# Mutating a minibinder against FliW

The target is the flagellar assembly factor FliW from Syntrophomonadaceae.

Target sequence: MKIVSTLLGELEFEEEDIIMFPAGIPAFEQEKSFLLIAMGEGVPFYYLQSALNPELCLVVANPFAFFPRYSIEIGQEELQRLDCSQREELLLYVILTVPQDFRESTANLVAPLIINQESKKGLQFIATNSDYTTRHPIFQPTQAEEQTGIAAAEEG

Starting binder: QKRIKLGGDQHYAQVEKERKFALKLDIDVAGDRAKRMAVEYKELTKERLAAARKAGDKELAERLAYALQ

Folding the sequences together gives this model.
């Protein structure tokens, strides 16, 4: 299968590479088929390219690379939509806004993307009970990283 | 079991999983910007690793060192 991405050029992929977002992604609800493509080796950045729309390509990142204490809680509704049997199936990404000066890039920590690597299903989850914002800088250390998750030492 | 926490201490190793899951296509991106972002990330992570070691934060230092592999 092939698509000519406006950003990435010619992409060749298999049907099994497609990640389904049955509800799409906010602002792009009609786009339900995506490819997750590494931006480079050893970096937490990825392209989320629509498999059907050559002009739609989002930049996403592993949030834990920049915000080690970032956390969300999801419920049974999300687990069912993801066809999730085990937590370890899930990957978490955040959409980046990458301006011309990429050092000013920001991450949307309010509305992460959750992808099940086994079922190949994804959704956007809204984390409404936190101090997260839609525009967290990623290339600048912030004191907010030092404030999150510190008291939650007990894991069992 | 009604709610599941997805957090950094549990998903820090996500890098290795996503490398196996994400496509590694031979793409000719407008790659100067992507390459510069990669350099900036790696330099920032090295600085954060050095700071974590000076602060005695062994868990953070271990995670940052792993990310640089």
């Amino acid at each position: 299968m092939k698509i000519v991405s406006t950003l990435l050029g010619e992409l060749e992929f298999e049907e099994e590479d497609i990640i389904m977002f049955p509800a799409g992604i906010p602002a792009f609800e009609q786009e339900k088929s995506f490819l997750l493509i590494a931006m480079g080796e050893g970096v937490p950045f990825y392209y989320l390219q629509s498999a059907l729309n050559p002009e739609l390509c989002l930049v996403v990142a592993n949030p834990f690379a920049f915000f080690p204490r970032y956390s969300i809680e999801i419920g049974q509704e999300e687990l069912q939509r993801l066809d999730c049997s085990q937590r370890e199936e899930l990957l978490l990404y955040v959409i980046l806004t990458v301006p011309q000066d990429f050092r000013e890039s920001t991450a949307n920590l309010v509305a992460p993307l959750i992808i099940n690597q086994e079922s190949k299903k994804g959704l956007q989850f809204i984390a409404t009970n936190s101090d997260y914002t839609t525009r967290h800088p990623i290339f600048q250390p912030t004191q907010a990283e030092e404030q999150t998750g510190i008291a939650a030492a007990e894991e069992g | 079991q009604k709610r599941i926490k997805l957090g950094g201490d549990q998903h820090y190793a996500q890098v290795e999983k996503e490398r196996k899951f994400a496509l590694k296509l031979d793409i000719d991106v407008a790659g100067d910007r992507a390459k510069r972002m990669a350099v900036e990330y790696k330099e920032l992570t090295k600085e954060r690793l050095a700071a974590a070691r000076k602060a005695g934060d062994k868990e953070l230092a271990e995670r940052l060192a792993y990310a640089l592999q």

All structures and binding outcomes here are computed, not measured.

## L23E/L44R

Binder L23, in a loop, rests against target D17, L35 and I37 and makes backbone hydrogen bonds with L36 and A38. Binder L44, in helix 2, touches target F139 and P141.

The mutant comes out behind in the prediction. R44 forms a salt bridge with target E145, but E23 holds no lasting contact. A charge probably suits that largely hydrophobic patch poorly, though either mutation could contribute. The starting binder remains the working design.

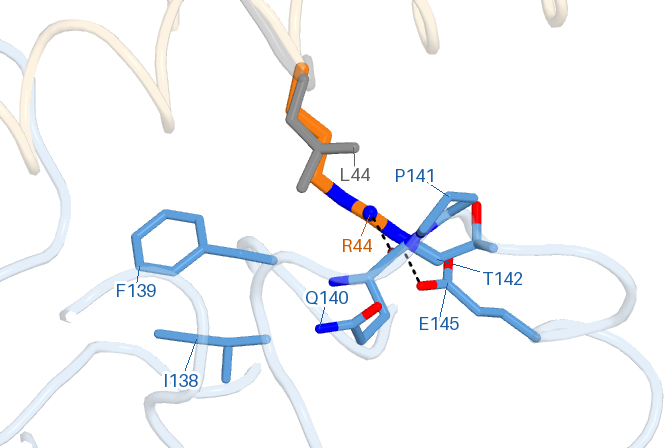
L44R near target F139, Q140 and E145, with the old side chain gray, the new one orange and target residues blue. Only one of the repeated predictions is pictured each time, with dashes for its possible hydrogen bonds; the text counts only contacts that most of the models share.

## Q1T

Q1, at the binder's N-terminus, only grazes target Q76.

The mutation is predicted to be tolerated, with no gain, and is not kept. T1 has no persistent partner, so little seems to depend on this side chain.

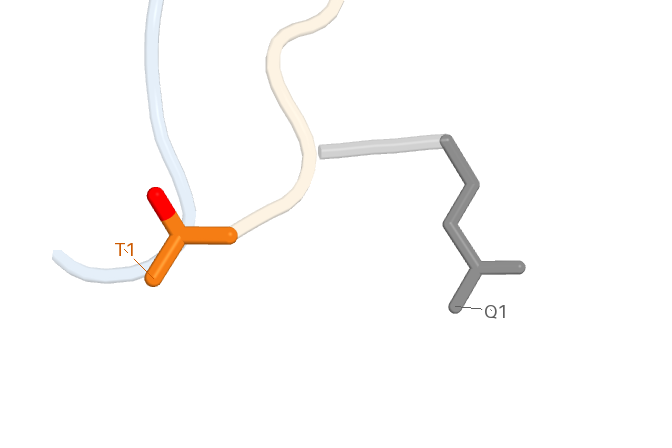
Q1T, with the old binder overlaid on the new pose and no target residue near enough to draw.

## L6S/L23M

Binder L6, in the strand, pairs its backbone with target I72 and nestles among I72, R87, L90, L92 and I114. Binder L23 lies against target L35 and I37.

Computed binding goes down, and both leucines stay. M23 keeps the old contacts and adds target F13, whereas S6 loses both the packing and the backbone pairing. The small, polar serine is the likelier culprit.

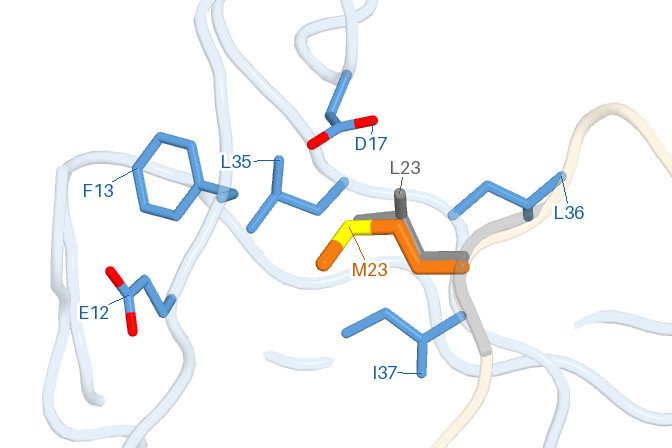
L23M beside target F13, D17, L35 and I37.

## K5Y/F21T

Binder K5, in the strand, touches target S71 and E73. Binder F21, in helix 1, covers target I19, L36, L91, I115, Q117 and K120.

Computed binding hardly moves, so the pair is dropped. Y5 still touches S71 and retains the backbone hydrogen bond to target R87. T21 keeps L91 and hydrogen-bonds to Q117, which may partly offset the lost ring.

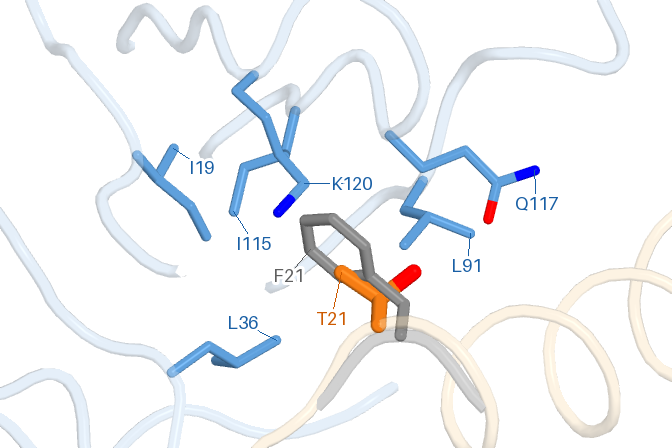
F21T among target L36, L91, I115 and Q117.

## D28F/A38S

Binder D28, in a loop, skims target L8, and binder A38, in helix 2, skims target V43.

The mutant performs about as well as the working design in silico and is set aside. F28 finds no stable partner, and S38 still only brushes V43. Neither appears to engage enough surface to matter.

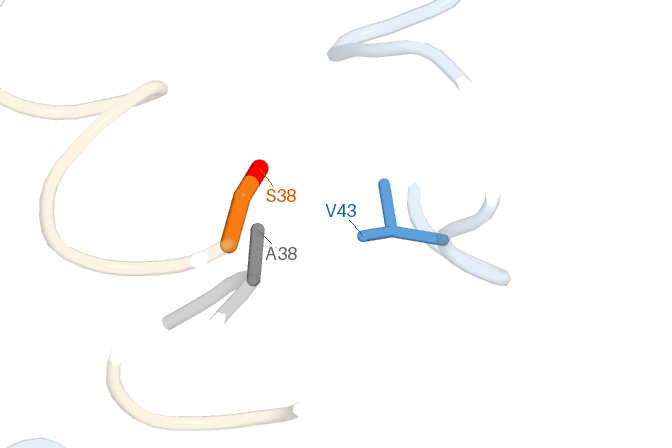
A38S next to target V43.

## G7Y/K42T

Binder G7, just after the strand, lightly contacts target F64, Y70 and S71. Binder K42, in helix 2, lightly contacts target E41, G42 and V43.

This pair is predicted to be damaging and is discarded. Y7 leans on S71 and T42 loses touch, while binder E18 gives up a hydrogen bond to target Y93. A bulky replacement for glycine may shift helix 1, but the mutations cannot be separated.

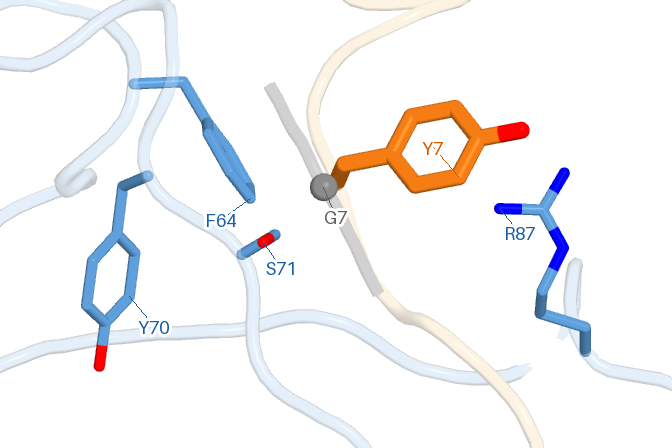
G7Y near target F64, Y70 and S71.

## A38Q

Binder A38 offers only a methyl group, at the edge of target V43.

The mutant comes out ahead in the prediction and becomes the working design. Q38 lies against target M39 and V43 and hydrogen-bonds to the M39 backbone. Glutamine probably has the reach that alanine and serine lack, with an amide that suits this loop's exposed backbone.

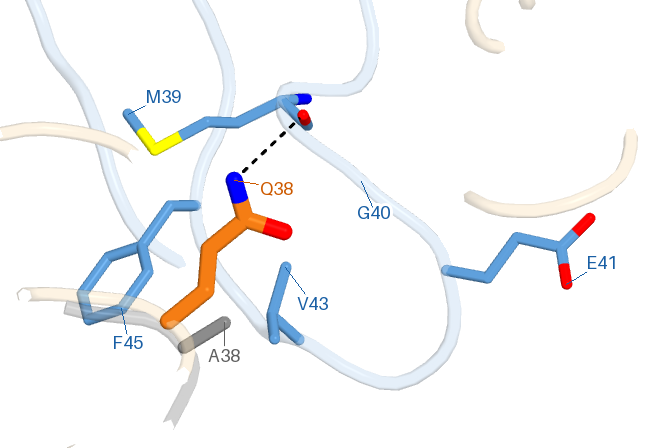
A38Q by target M39, G40 and V43.

## L44F

In the working design, binder L44 sits against target F139.

The phenylalanine mutant underperforms in silico, so leucine stays. F44 keeps F139 and adds target Q140, and the contacts do not explain the drop. The earlier mutant with arginine here also fell behind, so larger side chains may fit poorly.

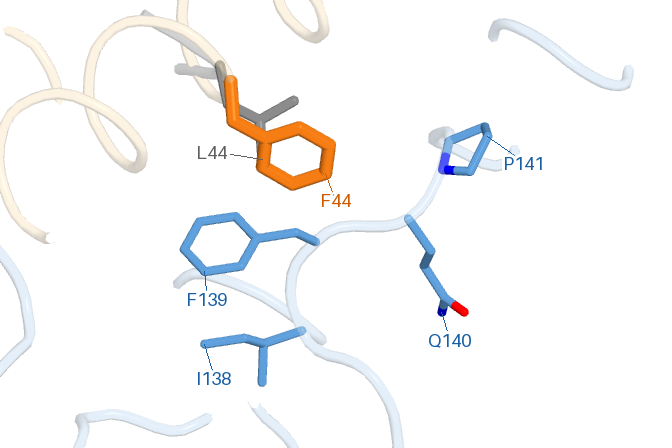
L44F beside target F139 and Q140.

## A34E/Y41M

Both positions are in binder helix 2. A34 touches target M39, and Y41 lies across target V43, P44, F45 and F66.

Computed binding goes up, and both mutations enter the working design. E34 touches target L7, while M41 settles among target M39, F45, V98, F102 and F139. Flexible, nonpolar methionine plausibly fits this aromatic-rich pocket well, although the gain belongs to the pair.

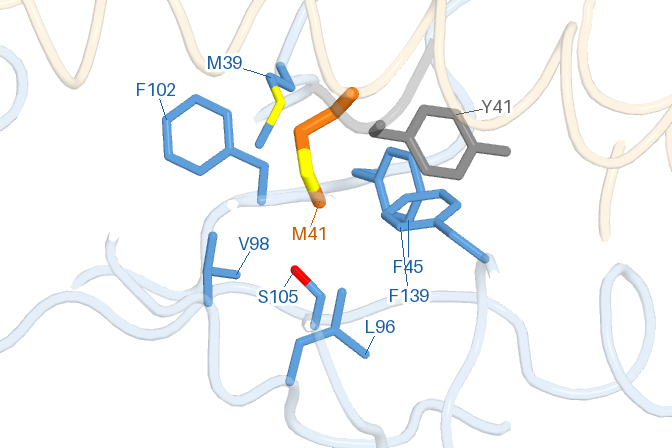
Y41M among target M39, F45, V98, F102 and F139, with the old binder overlaid on the new pose.

## F21Q/D57G

Binder F21 spans the target patch around L36, L91 and I115. Binder D57, in a loop, is near the similarly charged target E145.

The mutant falls behind in the prediction and is not kept. Neither new residue maintains a target contact. Leaving the patch uncovered may cost more than removing the repulsion gains, since the tolerated threonine at least held L91. Glycine could also loosen the binder's loop.

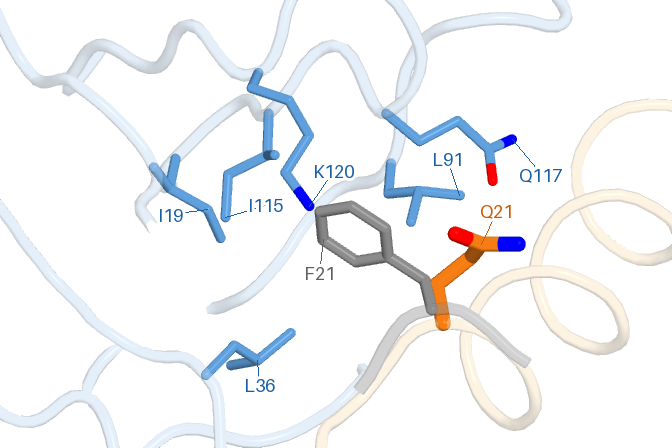
F21Q with target I19, L36, L91 and I115.

## E18Q/R33E

Binder E18, in helix 1, hydrogen-bonds to target Y46 and Y93. Binder R33, in helix 2, touches target F102 and hydrogen-bonds to the V98 backbone.

The pair is predicted to be tolerated but no better, and is left out. Q18 stays against both tyrosines and bonds to the target L92 backbone instead. E33 merely grazes target L7. Neither original charge looks essential, unless opposing effects cancel.

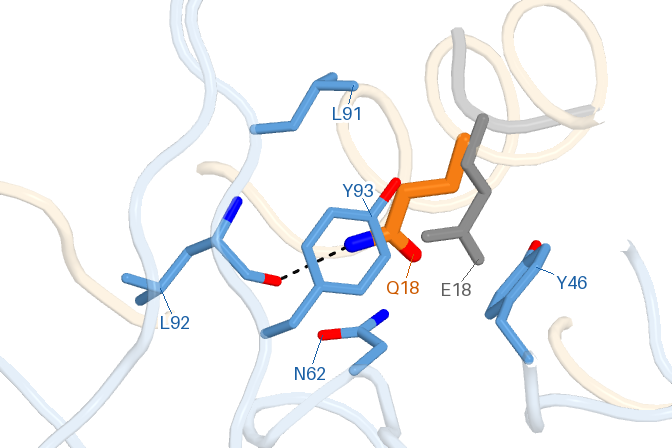
E18Q near target Y46, N62, L92 and Y93.

## Q14E/F21L

Binder Q14, in helix 1, touches target N62, L91 and L92 and hydrogen-bonds to the L92 backbone. Binder F21 also contacts L91, along with the neighboring patch.

Computed binding drops, leaving the working design unchanged. E14 keeps only L91, and L21 retains target I19, L36 and K120 but loses L91, I115 and Q117. Glutamate cannot donate a side-chain hydrogen bond as glutamine can, which may matter, but either mutation could be responsible.

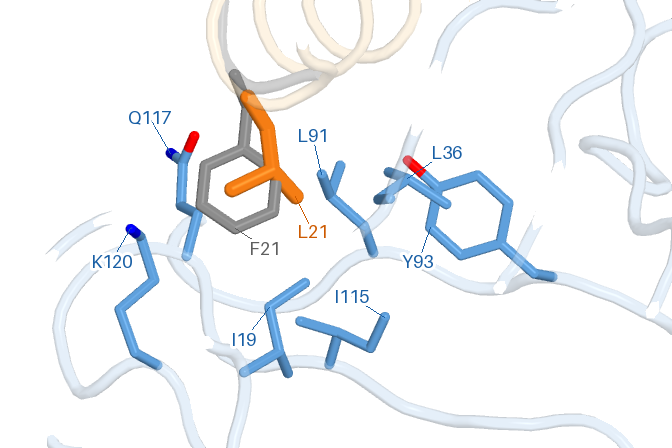
F21L among target I19, L36, L91 and K120.

## D26P

D26, in the binder's long loop, has no regular target partner.

The prediction is essentially unchanged, and the mutation is not adopted. P26 just brushes target E10 and L11. The loop apparently accepts proline's rigidity without profiting from it.

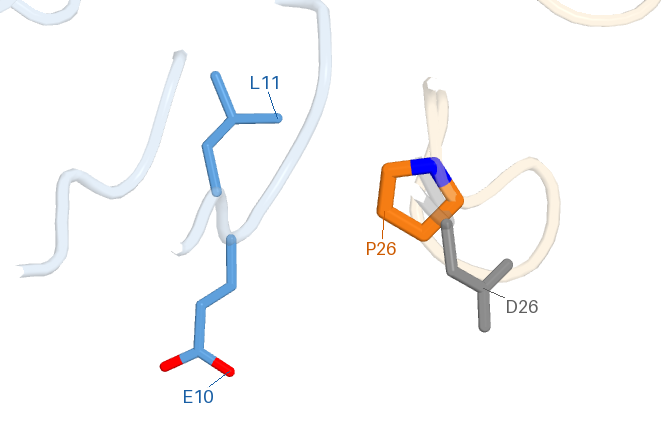
D26P near target E10 and L11.

## G31S/E34A

Binder G31, in the loop before helix 2, makes no lasting target contact. Binder E34 touches target L7, and its mutation restores the starting alanine.

This mutant outperforms the working design in silico and replaces it. S31 rests on L7 and hydrogen-bonds to its backbone through both main chain and side chain. A34 still touches L7, and binder L25 and A30 now meet target L8. Serine may anchor the loop, though removing the glutamate could also help.

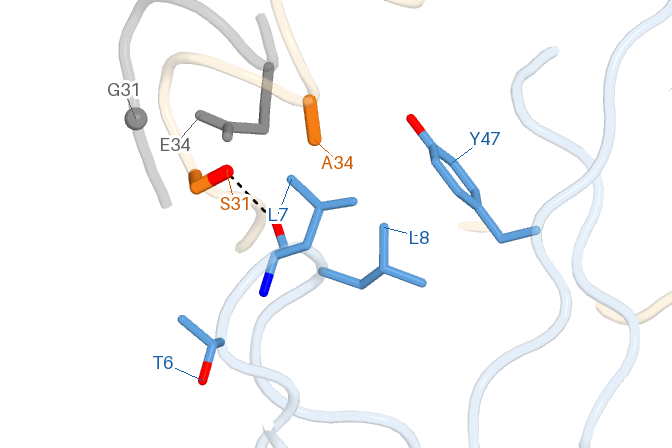
G31S/E34A by target T6, L7 and L8.

## G7R/M41H

Binder G7 sits loosely by target F64, Y70 and S71. Binder M41 occupies the target pocket lined by F45, V98, F102 and F139.

The pair is predicted to be severely damaging and is rejected. No reliable bound arrangement emerges, so there are no new contacts to interpret. Polar histidine may suit the pocket badly, and arginine may crowd position 7, as tyrosine may have done.

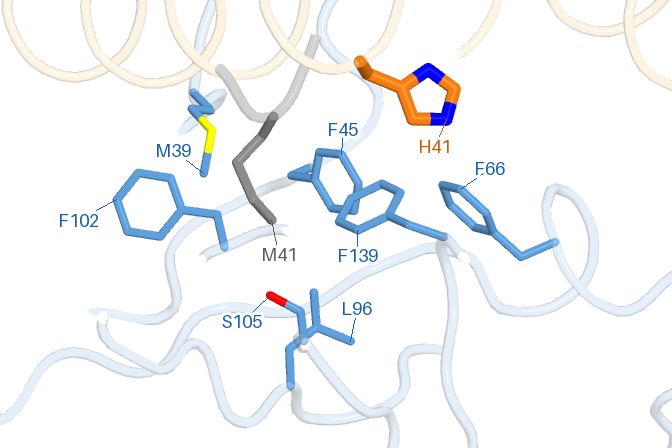
M41H near target M39, F45, F102 and F139, with the mutant overlaid on the earlier design's pose.

## F21M

Binder F21 contacts target I19, L36, L91, I115, Q117 and K120.

Computed binding stays about level, and phenylalanine is retained. M21 holds only L91, Q117 and K120, so the ring seems dispensable. Both tolerated replacements keep L91 and Q117, while those in the losing mutants do not, though second mutations blur that comparison.

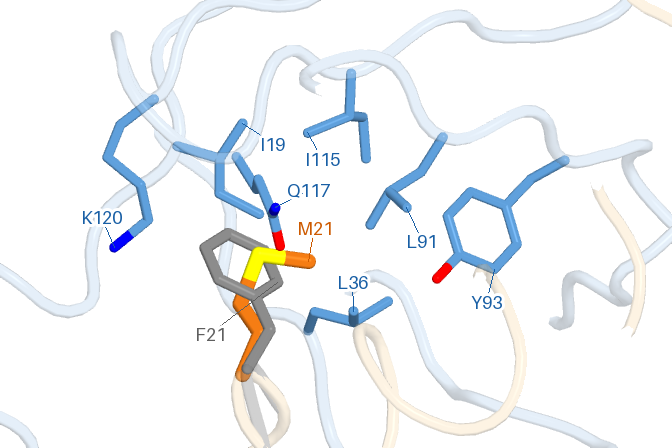
F21M among target L91, Q117 and K120.

## I4M

Binder I4, in the strand, pairs its backbone with target I74 and leans on target L79 and R87.

Methionine is predicted to be tolerated, without benefit, and is not carried forward. M4 preserves all these contacts, suggesting that either nonpolar side chain will serve.

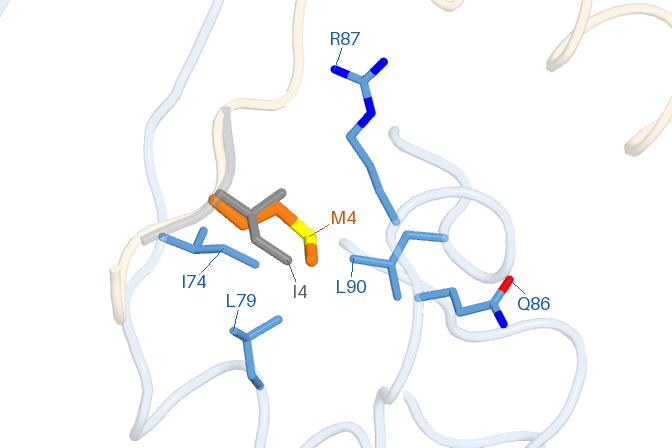
I4M beside target I74, L79 and R87.

## The resulting design

The best design carries G31S/A38Q/Y41M, with position 34 back at alanine. It comes out far ahead of the starting binder in the prediction, with a confidently modelled interface.

Final binder: QKRIKLGGDQHYAQVEKERKFALKLDIDVASDRAKRMQVEMKELTKERLAAARKAGDKELAERLAYALQ

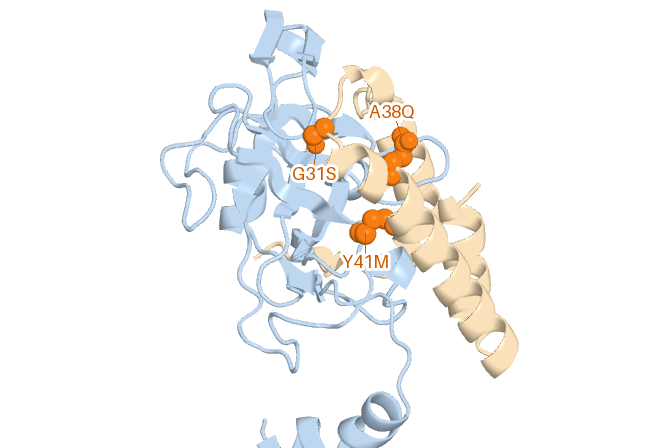
The final complex, with the target pale blue, the binder pale orange and side chains that differ from the start as orange spheres.

## What FliW wants from a binder

The predictions favor a binder strand paired with target I72 and I74, carrying isoleucine or methionine at position 4 and leucine at 6 to meet target L90, L92 and I114. Glycine is the safest choice at binder position 7, since both mutants with bulky residues there lose ground.

In binder helix 1, the favored designs keep glutamine at 14 to bond with the target L92 backbone, and glutamate or glutamine at 18 against target Y46 and Y93. Binder position 21 accepts phenylalanine or methionine, and threonine in one combination, all touching target L91 and Q117. Binder position 23 appears to need a nonpolar side chain against target L35 and I37.

Around binder helix 2, the predictions favor short polar side chains or amides that reach the target's backbone: serine at 31 for L7 and glutamine at 38 for M39. They also favor methionine at binder position 41, in the target's F45, F102 and F139 pocket, and leucine at 44. Of the retained mutations, only A38Q shows its predicted benefit alone.

The clearest thing to avoid is phenylalanine at 44. Serine at 6, glutamate at 14 or 23, glutamine or leucine at 21, histidine at 41 and arginine at 44 are also suspect, although each appears only in a double mutant. The changes tried at peripheral binder positions 1, 26 and 28 offer no computed gain.